User: Which surface of the target does this binder cover? The target is the FimD/PapC C-terminal domain-containing protein from Gammaproteobacteria, and the binder is a nanobody. Both are numbered sequentially along the chains given here.
Target sequence: MKFETDQRRPFQLRAQRADGAPLPFGAEVKDENDRSVGFVGQASVLYLRAEQPPTALTVQLRDGRCHIAKPTLALDASPGVCR
Starting nanobody sequence: QVQLQESGGGLVAAGGSLRLSCAASGNILRILETGWYRQAPGKERELVASIDELGSTTYADSVKGRFTISRDNAKNTVYLAMASLKPEDTAVYYCAAIYLARSGGSGGGLEIKLYWGQGTQVTVSS

This is the structural model for those sequences.
């Protein structure tokens, strides 16, 4: 039997749409390789786990998706902008 | 498998009170955020109240001062105390959680997941 170590790290950031509106709760978030890394929560927080800090994020919306390029993965930074 | 079980809904007269409970069970390592959401007929589902693992809360403006969210970590249960109920509070109330759990399969890593409960009806009569 082989034991796997969890190599995913937690990341959190705040993010909003380009017009300043909040991202919808429960939207799925994917990294630059189209891998699911987390979800949009309340208070503009994105809850993420990934092996490497994502270099871009895609938020899945009802009517499409938006992108956050070069996100700063910290809650105390300015909110990321999802375009 | 994770389950969220809502309870405490029902019919109540305007001005009355109810307490909803959301009990989480199953393969959950950590709950990052739990919230109550509601959907009235013909309307979109909306936030009522949420609480994160640090105890920080968020309330919809329409319920501030009347509703209180709280958590009992020993029971893995989140409550919504509803007071001064109004007919416009009539809706199906859903519990939802963002949580950390181990992936299925061959003992994979930890994942962030979202689960919605099945909902409980609250009806406030005038």
């Amino acid at each position: 039997m082989k034991f796997e170590t969890d190599q995913r790290r937690p990341f959190q950031l705040r993010a909003q749409r380009a017009d300043g509106a909040p991202l919808p709760f429960g939207a799925e978030v994917k990294d630059e390789n189209d891998r699911s890394v987390g979800f949009v929560g309340q208070a503009s927080v994105l809850y993420l786990r990934a092996e490497q800090p994502p270099t871009a994020l895609t938020v899945q919306l009802r009517d499409g998706r938006c992108h956050i390029a070069k996100p700063t993965l910290a809650l105390d930074a300015s909110p990321g902008v999802c375009r | 498998q994770v389950q969220l079980q809502e309870s405490g809904g029902g019919l109540v007269a305007a001005g009355g009170s109810l307490r909803l409970s959301c009990a989480a069970s199953g393969n959950i390592l950590r709950i990052l955020e739990t919230g109550w959401y509601r959907q009235a007929p013909g309307k979109e589902r909306e936030l009522v109240a949420s609480i994160d693992e640090l105890g920080s809360t968020t309330y919809a403006d329409s319920v501030k001062g009347r509703f209180t969210i709280s958590r009992d970590n020993a029971k893995n249960t989140v409550y919504l105390a509803m007071a001064s109920l109004k007919p416009e509070d009539t809706a199906v109330y859903y519990c939802a959680a963002i949580y950390l759990a181990r992936s299925g399969g061959s003992g994979g890593g930890l994942e962030i997941k979202l689960y919605w409960g099945q909902g409980t009806q609250v009806t406030v009569s005038s």

Reply: Mostly a face built from strands: Gly26, then Gly38 to Gln42, then Tyr47 to Arg49. Loop residues Asp6, Arg8, Phe25 and Arg62 lie around it. It is a mixed surface, with aromatic rings at Phe25, Phe39 and Tyr47 and charges at Asp6, Arg8, Arg49 and Arg62. The nanobody's CDR3 supplies most of the greasy contacts. From CDR1, Glu33 hydrogen-bonds to Gln42 and Tyr47, while Glu44 and Glu111 form salt bridges with Arg62 and Arg8. Every structure and every binding effect discussed here is computed; none has been measured.

User: Take a first candidate with three CDR3 mutations: isoleucine 98 to leucine, leucine 100 to valine and leucine 114 to phenylalanine. In the parent, Ile98 touches Phe25 and Tyr47, Leu100 touches Arg49, and Leu114 sits against Phe25, Gly26 and Phe39. Tighter or looser predicted binding after these changes?

Reply: Tighter, by prediction, so all three mutations carry forward. Leu98 keeps Tyr47 but gives up Phe25, and Val100 has only a faint contact with Arg49. Phe114 stays against the same three residues, and the unchanged Ile112 gains Gly38. An aromatic ring probably suits the Phe25 and Phe39 neighbourhood, but the three changes came together, so none can claim the gain.

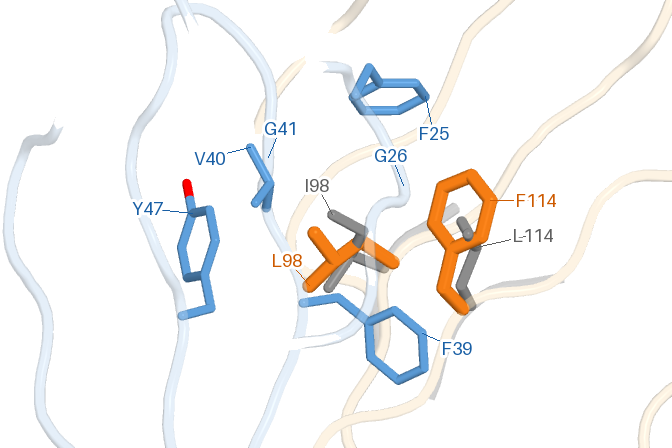
Isoleucine 98 to leucine and leucine 114 to phenylalanine, with the old side chains gray, the new ones orange and target residues including Phe25, Phe39 and Tyr47 blue. Here and below, any dashes link polar atoms that lie close in one sampled model; the description keeps to bonds found in a majority of the models.

User: Next, isoleucine 112 to alanine, also in CDR3. Ile112 lies along Gly38, Phe39, Tyr47, Leu48 and Arg49. How is the predicted favourability of binding affected?

Reply: It goes down, by a large margin, and the parent stays as it was. The modelled pose is too uncertain to read new contacts from. A likely reason is size: alanine is too small to fill the space isoleucine occupies across those five residues.

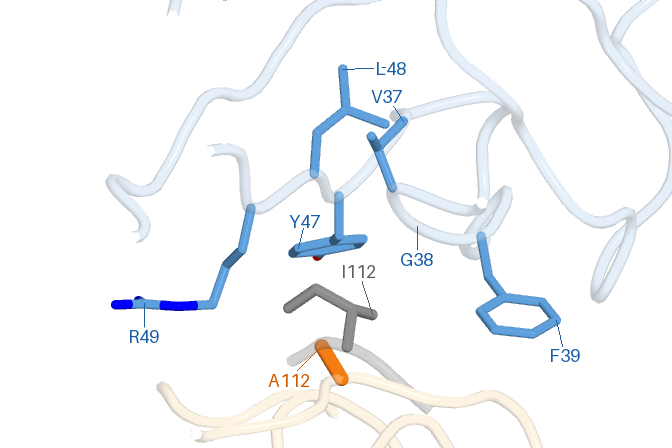
Isoleucine 112 to alanine, laid onto the earlier design's pose, near Gly38, Phe39, Tyr47, Leu48 and Arg49.

User: Glycine 109 to tryptophan, then. Gly109 is in CDR3 and makes only slight contact with Asp6 and Arg8. Would you be able to tell me how predicted binding shifts, if at all?

Reply: It isn't predicted to shift appreciably, so the parent is kept. Trp109 now rests on Arg8, but Glu111 loses its salt bridge with that same arginine. The new contact may roughly pay for the lost one.

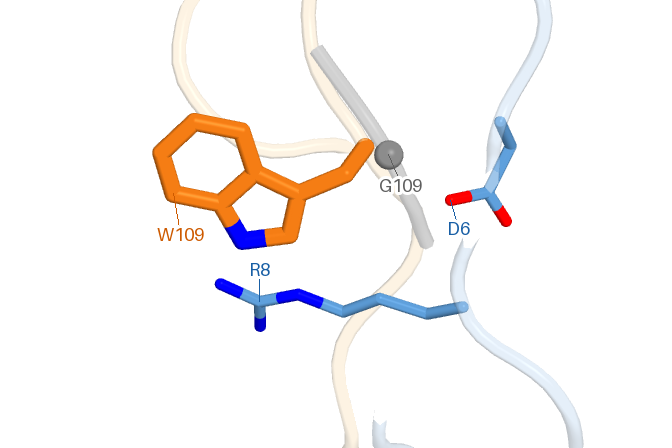
Glycine 109 to tryptophan, with Asp6 and Arg8 of the target.

User: The next candidate combines leucine 98 to isoleucine, glycine 109 to alanine and phenylalanine 114 to tyrosine. Before the change, Leu98 touches Tyr47, Gly109 skims Asp6 and Arg8, and Phe114 packs against Phe25, Gly26 and Phe39. Is predicted binding better, or not?

Reply: Not. It is predicted to be far worse, and the parent stands. No reliable pose comes out, so the new contacts are unknown at all three positions. The combination alone can't say which mutation does the harm.

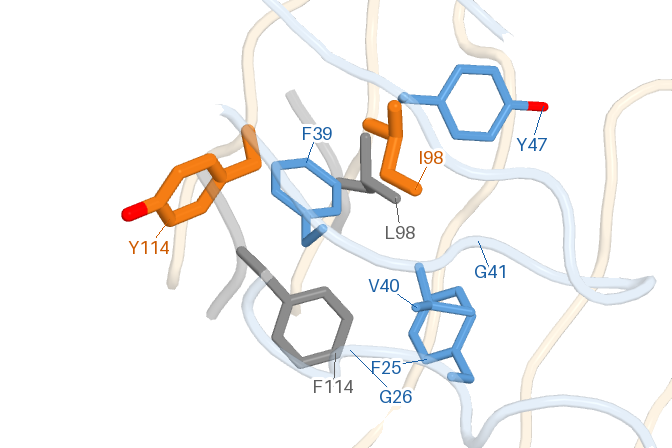
Leucine 98 to isoleucine and phenylalanine 114 to tyrosine, near target residues including Phe25, Phe39 and Tyr47.

User: What about CDR2? Serine 56 has no steady contact with the target. Determine whether predicted binding rises after serine 56 to asparagine.

Reply: No, it is predicted to stay flat, and the parent is unchanged. Asn56 finds no steady contact either, which fits a position that has little influence in this pose.

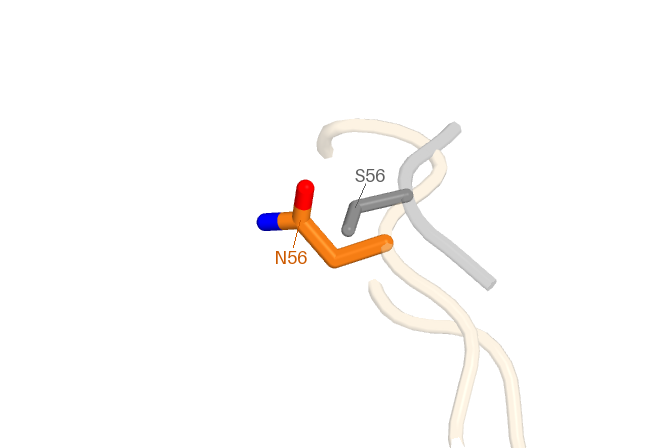
Serine 56 to asparagine, with no target residue close enough to be drawn.

User: Back to CDR3, for leucine 110 to alanine. Leu110 packs on Asp6 and Arg49, and its backbone hydrogen-bonds to both. Tighter or looser, by prediction?

Reply: Looser, so the parent keeps its leucine. Ala110 retains both backbone hydrogen bonds and the packing on Arg49, but no longer packs on Asp6. The salt bridge between Glu111 and Arg8 disappears too. The shorter side chain probably leaves this edge less well covered.

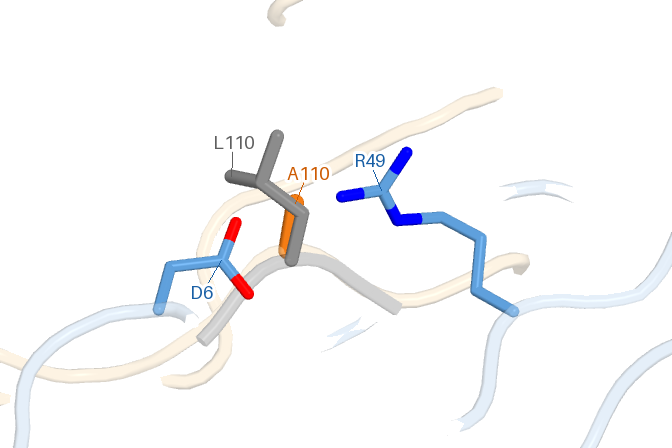
Leucine 110 to alanine, beside Asp6 and Arg49.

User: Now phenylalanine 114 to tyrosine by itself. Phe114 sits among Phe25, Gly26 and Phe39. How does the predicted favourability of binding change?

Reply: It goes down sharply, and the parent is retained. Again there is no dependable pose to interpret. Since tyrosine is phenylalanine plus a hydroxyl, the likely problem is a polar group in a greasy spot. This single mutation is enough to account for a large loss in the earlier triple candidate, though the other two changes there could also have contributed.

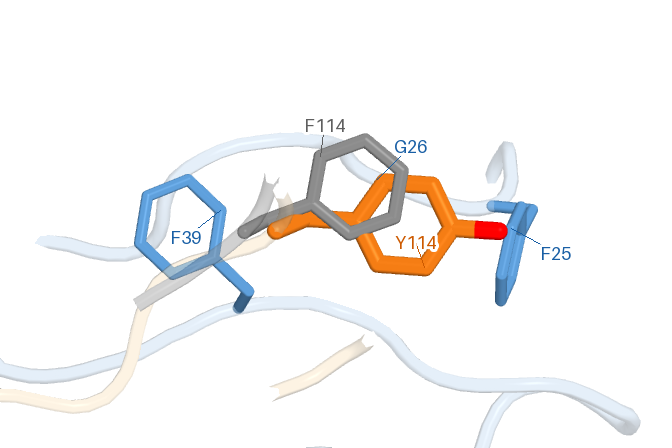
Phenylalanine 114 to tyrosine, laid onto the earlier design's pose, with Phe25, Gly26 and Phe39.

User: Turn to CDR1 and glutamate 33 to threonine. Glu33 packs on Gly41, Gln42 and Tyr47, and its side chain hydrogen-bonds to Tyr47 and to the backbone of Gln42. Which way does predicted binding shift?

Reply: Downward, and far. The parent stays in place. Thr33 touches only Phe25. Ser50 and the backbones of Ile51 and Asp52 pick up hydrogen bonds to Gln42, while Tyr37 loses its own bond to Gln42 and Trp116 leaves Phe25. Threonine is shorter and uncharged, so it probably can't replace what glutamate does here, and the new bonds don't appear to compensate.

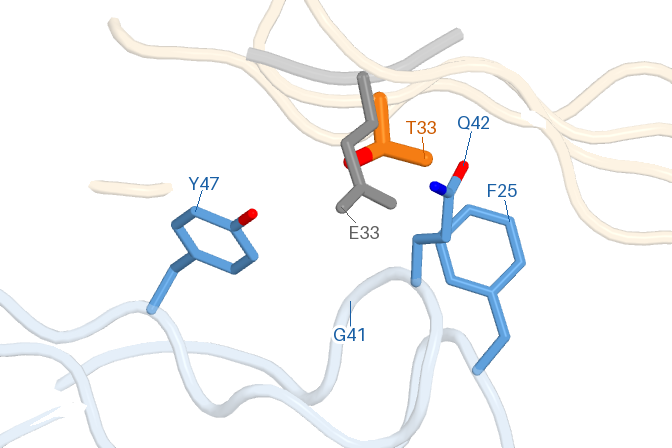
Glutamate 33 to threonine, around Phe25, Gly41, Gln42 and Tyr47.

User: If alanine is too small at 110, try leucine 110 to phenylalanine. The leucine still packs on Asp6 and Arg49 with backbone hydrogen bonds to each. Is binding predicted to be better or not?

Reply: Not; it is predicted to be worse, and the parent holds. Phe110 keeps both backbone bonds and its packing on Asp6, but loses the packing on Arg49. The bulkier ring seems to fit less well beside that arginine.

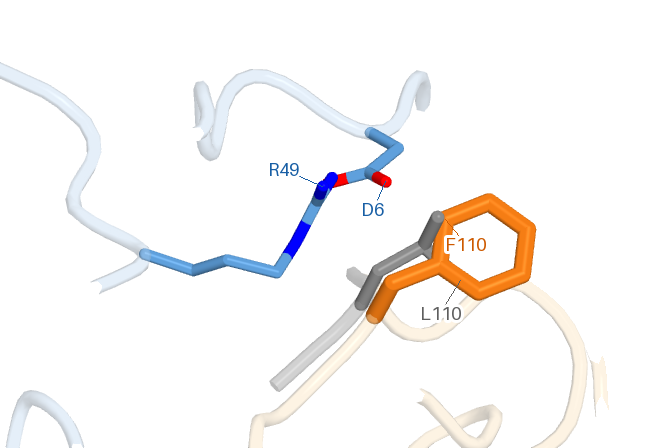
Leucine 110 to phenylalanine, with Asp6 and Arg49.

User: Suppose that mutation is joined by two neighbours: leucine 110 to phenylalanine, glutamate 111 to aspartate and isoleucine 112 to valine. Glu111 has its salt bridge with Arg8, and Ile112 covers Gly38, Phe39, Tyr47, Leu48 and Arg49. Determine whether predicted binding rises.

Reply: No, it is predicted to fall, and the parent stays. Asp111 keeps the salt bridge and Val112 touches the same five residues. Phe110 keeps its backbone bonds but packs on neither Asp6 nor Arg49. That points towards position 110, where phenylalanine alone also did worse, but the shares can't be separated.

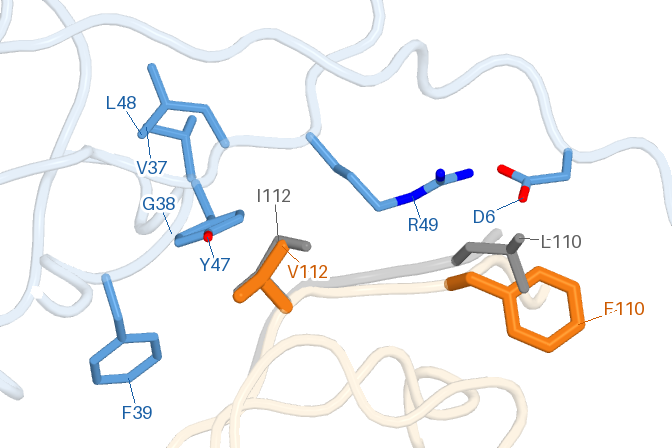
Leucine 110 to phenylalanine and isoleucine 112 to valine, near target residues including Asp6, Tyr47 and Arg49.

User: And leucine 110 to tyrosine, replacing the same packing and backbone bonds to Asp6 and Arg49? Tighter or looser in the predictions?

Reply: Looser, and the parent is unchanged. Tyr110 still packs on Asp6 and its backbone still bonds to Arg49, but the packing on Arg49 and the backbone bond to Asp6 are gone. As with phenylalanine, a large ring seems a poor substitute for leucine.

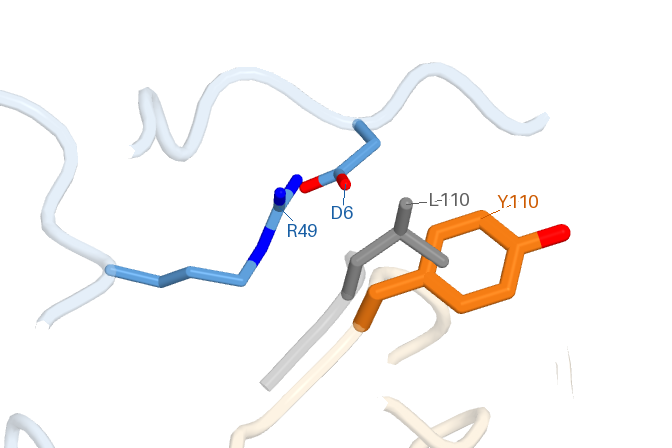
Leucine 110 to tyrosine, next to Asp6 and Arg49.

User: Another triple: leucine 32 to tyrosine in CDR1, with leucine 98 to phenylalanine and glycine 109 to tyrosine in CDR3. Leu32 and Leu98 both touch Tyr47, and Gly109 lightly meets Asp6 and Arg8. What happens to the predicted favourability?

Reply: It goes down, by a wide margin, so none of the three is kept. The pose is unreliable and gives no contacts to compare. Three added rings may crowd the interface, but the harm can't be assigned to any one of them.

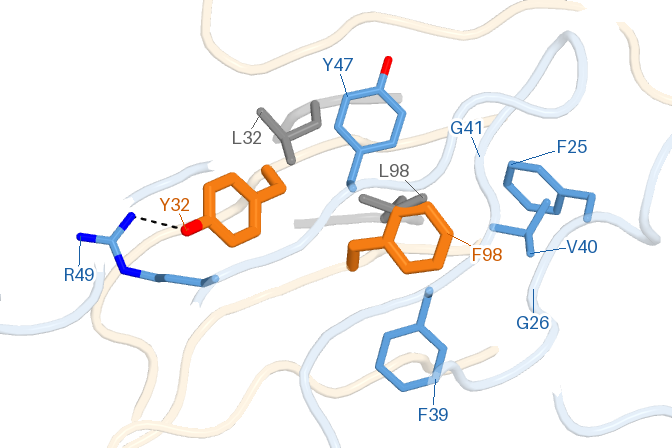
Leucine 32 to tyrosine and leucine 98 to phenylalanine, near target residues including Phe25, Phe39 and Tyr47.

User: Leucine 110 to isoleucine looks gentler, since the two are the same size. How does it shift predicted binding, given leucine's packing and backbone bonds at Asp6 and Arg49?

Reply: Downward, and by a lot; the parent keeps leucine. Ile110 still packs on Asp6 and Arg49, but its backbone now bonds to Arg8 instead. Glu111 loses its salt bridge with Arg8, and Ile112 loses Gly38. Size is equal, so the different branching probably disturbs the local fit.

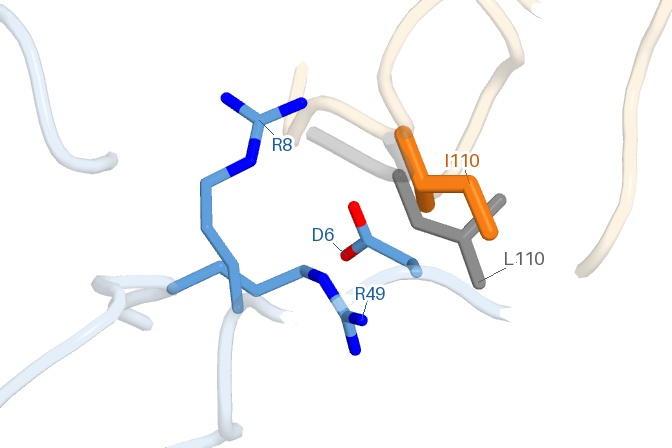
Leucine 110 to isoleucine, with Asp6, Arg8 and Arg49.

User: Now aspartate 52 to threonine and leucine 54 to alanine in CDR2, plus isoleucine 112 to valine in CDR3. Asp52 and Leu54 have no steady target contact, while Ile112 spans Gly38, Phe39, Tyr47, Leu48 and Arg49. Is this predicted to be better?

Reply: Better, yes, and all three mutations join the parent. Thr52 and Ala54 still make no steady contact, and Val112 keeps everything except Phe39. The contacts don't explain the gain, and it can't be credited to any single change.

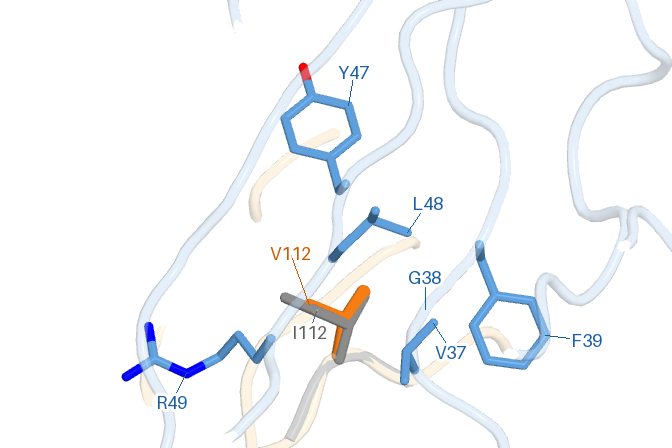
Isoleucine 112 to valine, around target residues including Gly38, Tyr47, Leu48 and Arg49.

User: With that new parent, does leucine 110 to phenylalanine fare differently? Leu110 has the same packing and backbone bonds to Asp6 and Arg49 as before. Determine whether predicted binding rises.

Reply: No, it is predicted to fall here too, and the parent remains. Phe110 again keeps the backbone bonds and Asp6 but stops packing on Arg49. The same likely misfit appears in both backgrounds.

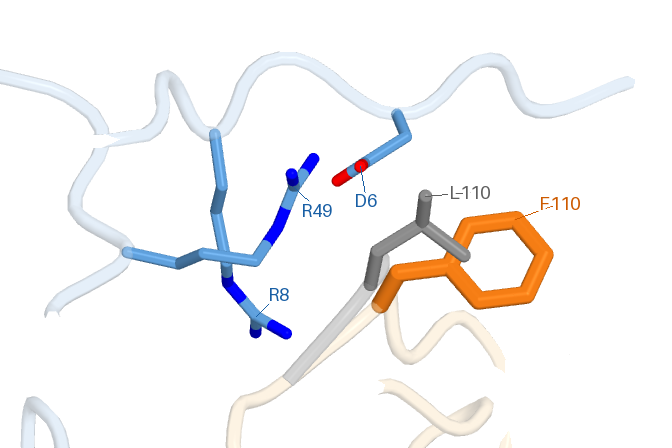
Leucine 110 to phenylalanine in the newer parent, with Asp6, Arg8 and Arg49.

User: Glycine 109 to asparagine, where glycine only grazes Asp6 and Arg8: tighter or looser, as predicted?

Reply: Looser, so glycine stays. Asn109 packs on Arg8, and Glu111 loses its salt bridge there. Tryptophan made the same trade without a clear loss, perhaps because its larger surface compensates better than asparagine's.

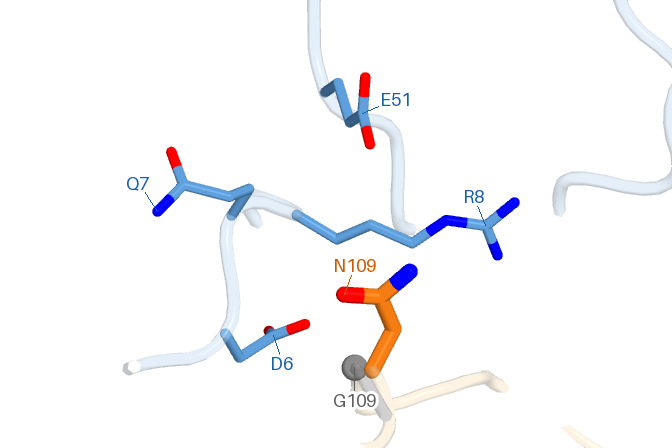
Glycine 109 to asparagine, near Asp6, Gln7, Arg8 and Glu51 of the target.

User: And alanine 96 to valine, in CDR3, where the alanine packs on Phe25? How is the predicted favourability affected?

Reply: It goes up, and valine 96 joins the parent. Val96 still packs on Phe25. Glu33 now reaches Phe25 as well, Tyr37 trades its packing there for a hydrogen bond to that residue's backbone, and Glu44 also packs on Arg62. Ser50 loses its packing on Gln42. A slightly larger greasy side chain probably covers the Phe25 ring better.

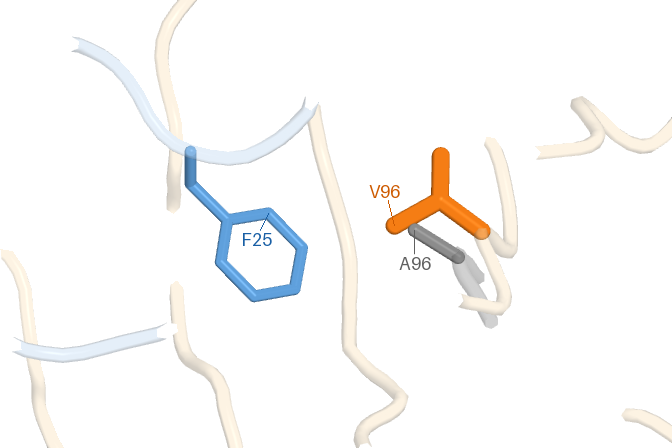
Alanine 96 to valine, facing Phe25.

User: Which design is best overall, and what does it teach about this target?

Reply: The best is this latest parent, predicted to bind far better than the start. It carries threonine 52, alanine 54, valine 96, leucine 98, valine 100, valine 112 and phenylalanine 114.
Final nanobody sequence: QVQLQESGGGLVAAGGSLRLSCAASGNILRILETGWYRQAPGKERELVASITEAGSTTYADSVKGRFTISRDNAKNTVYLAMASLKPEDTAVYYCVALYVARSGGSGGGLEVKFYWGQGTQVTVSS

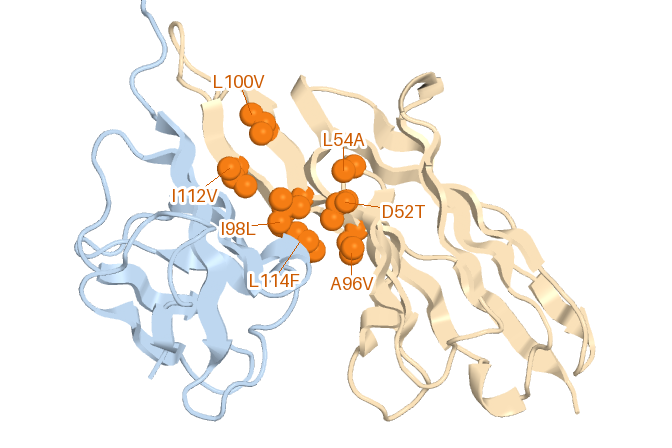
The whole final complex, with the target pale blue, the binder pale orange and the side chains that differ from the start shown as orange spheres.

User: So what does this target want from a binder?

Reply: The predictions favor a greasy CDR3 core with charges placed around it. Position 114 wants a purely greasy ring against Phe25, Gly26 and Phe39; tyrosine is strongly disfavored. Position 112 wants a branched, medium-sized side chain over Gly38, Tyr47, Leu48 and Arg49. Alanine is far too small, while valine appears in both a better and a worse combination, so its own effect is unsettled. Position 96 favors valine over alanine against Phe25.

Position 110 is the strictest: leucine is favored beside Asp6 and Arg49, and alanine, phenylalanine, tyrosine and isoleucine all do worse. In CDR1, keep glutamate 33 for its hydrogen bonds to Tyr47 and the backbone of Gln42. Glutamates 44 and 111 suit Arg62 and Arg8, though aspartate at 111 also keeps its salt bridge and was never tested alone.

At 109, glycine is a safe choice: tryptophan is neutral and asparagine worse. Leucine at 32 and 98 sits well on Tyr47, but the alternatives there came only in combinations. Position 56 tolerates asparagine, and the changes at 52 and 54 are part of a better combination whose benefit the contacts leave unexplained. Above all, avoid trimming the greasy core, adding polar groups to it, or putting large rings at 110.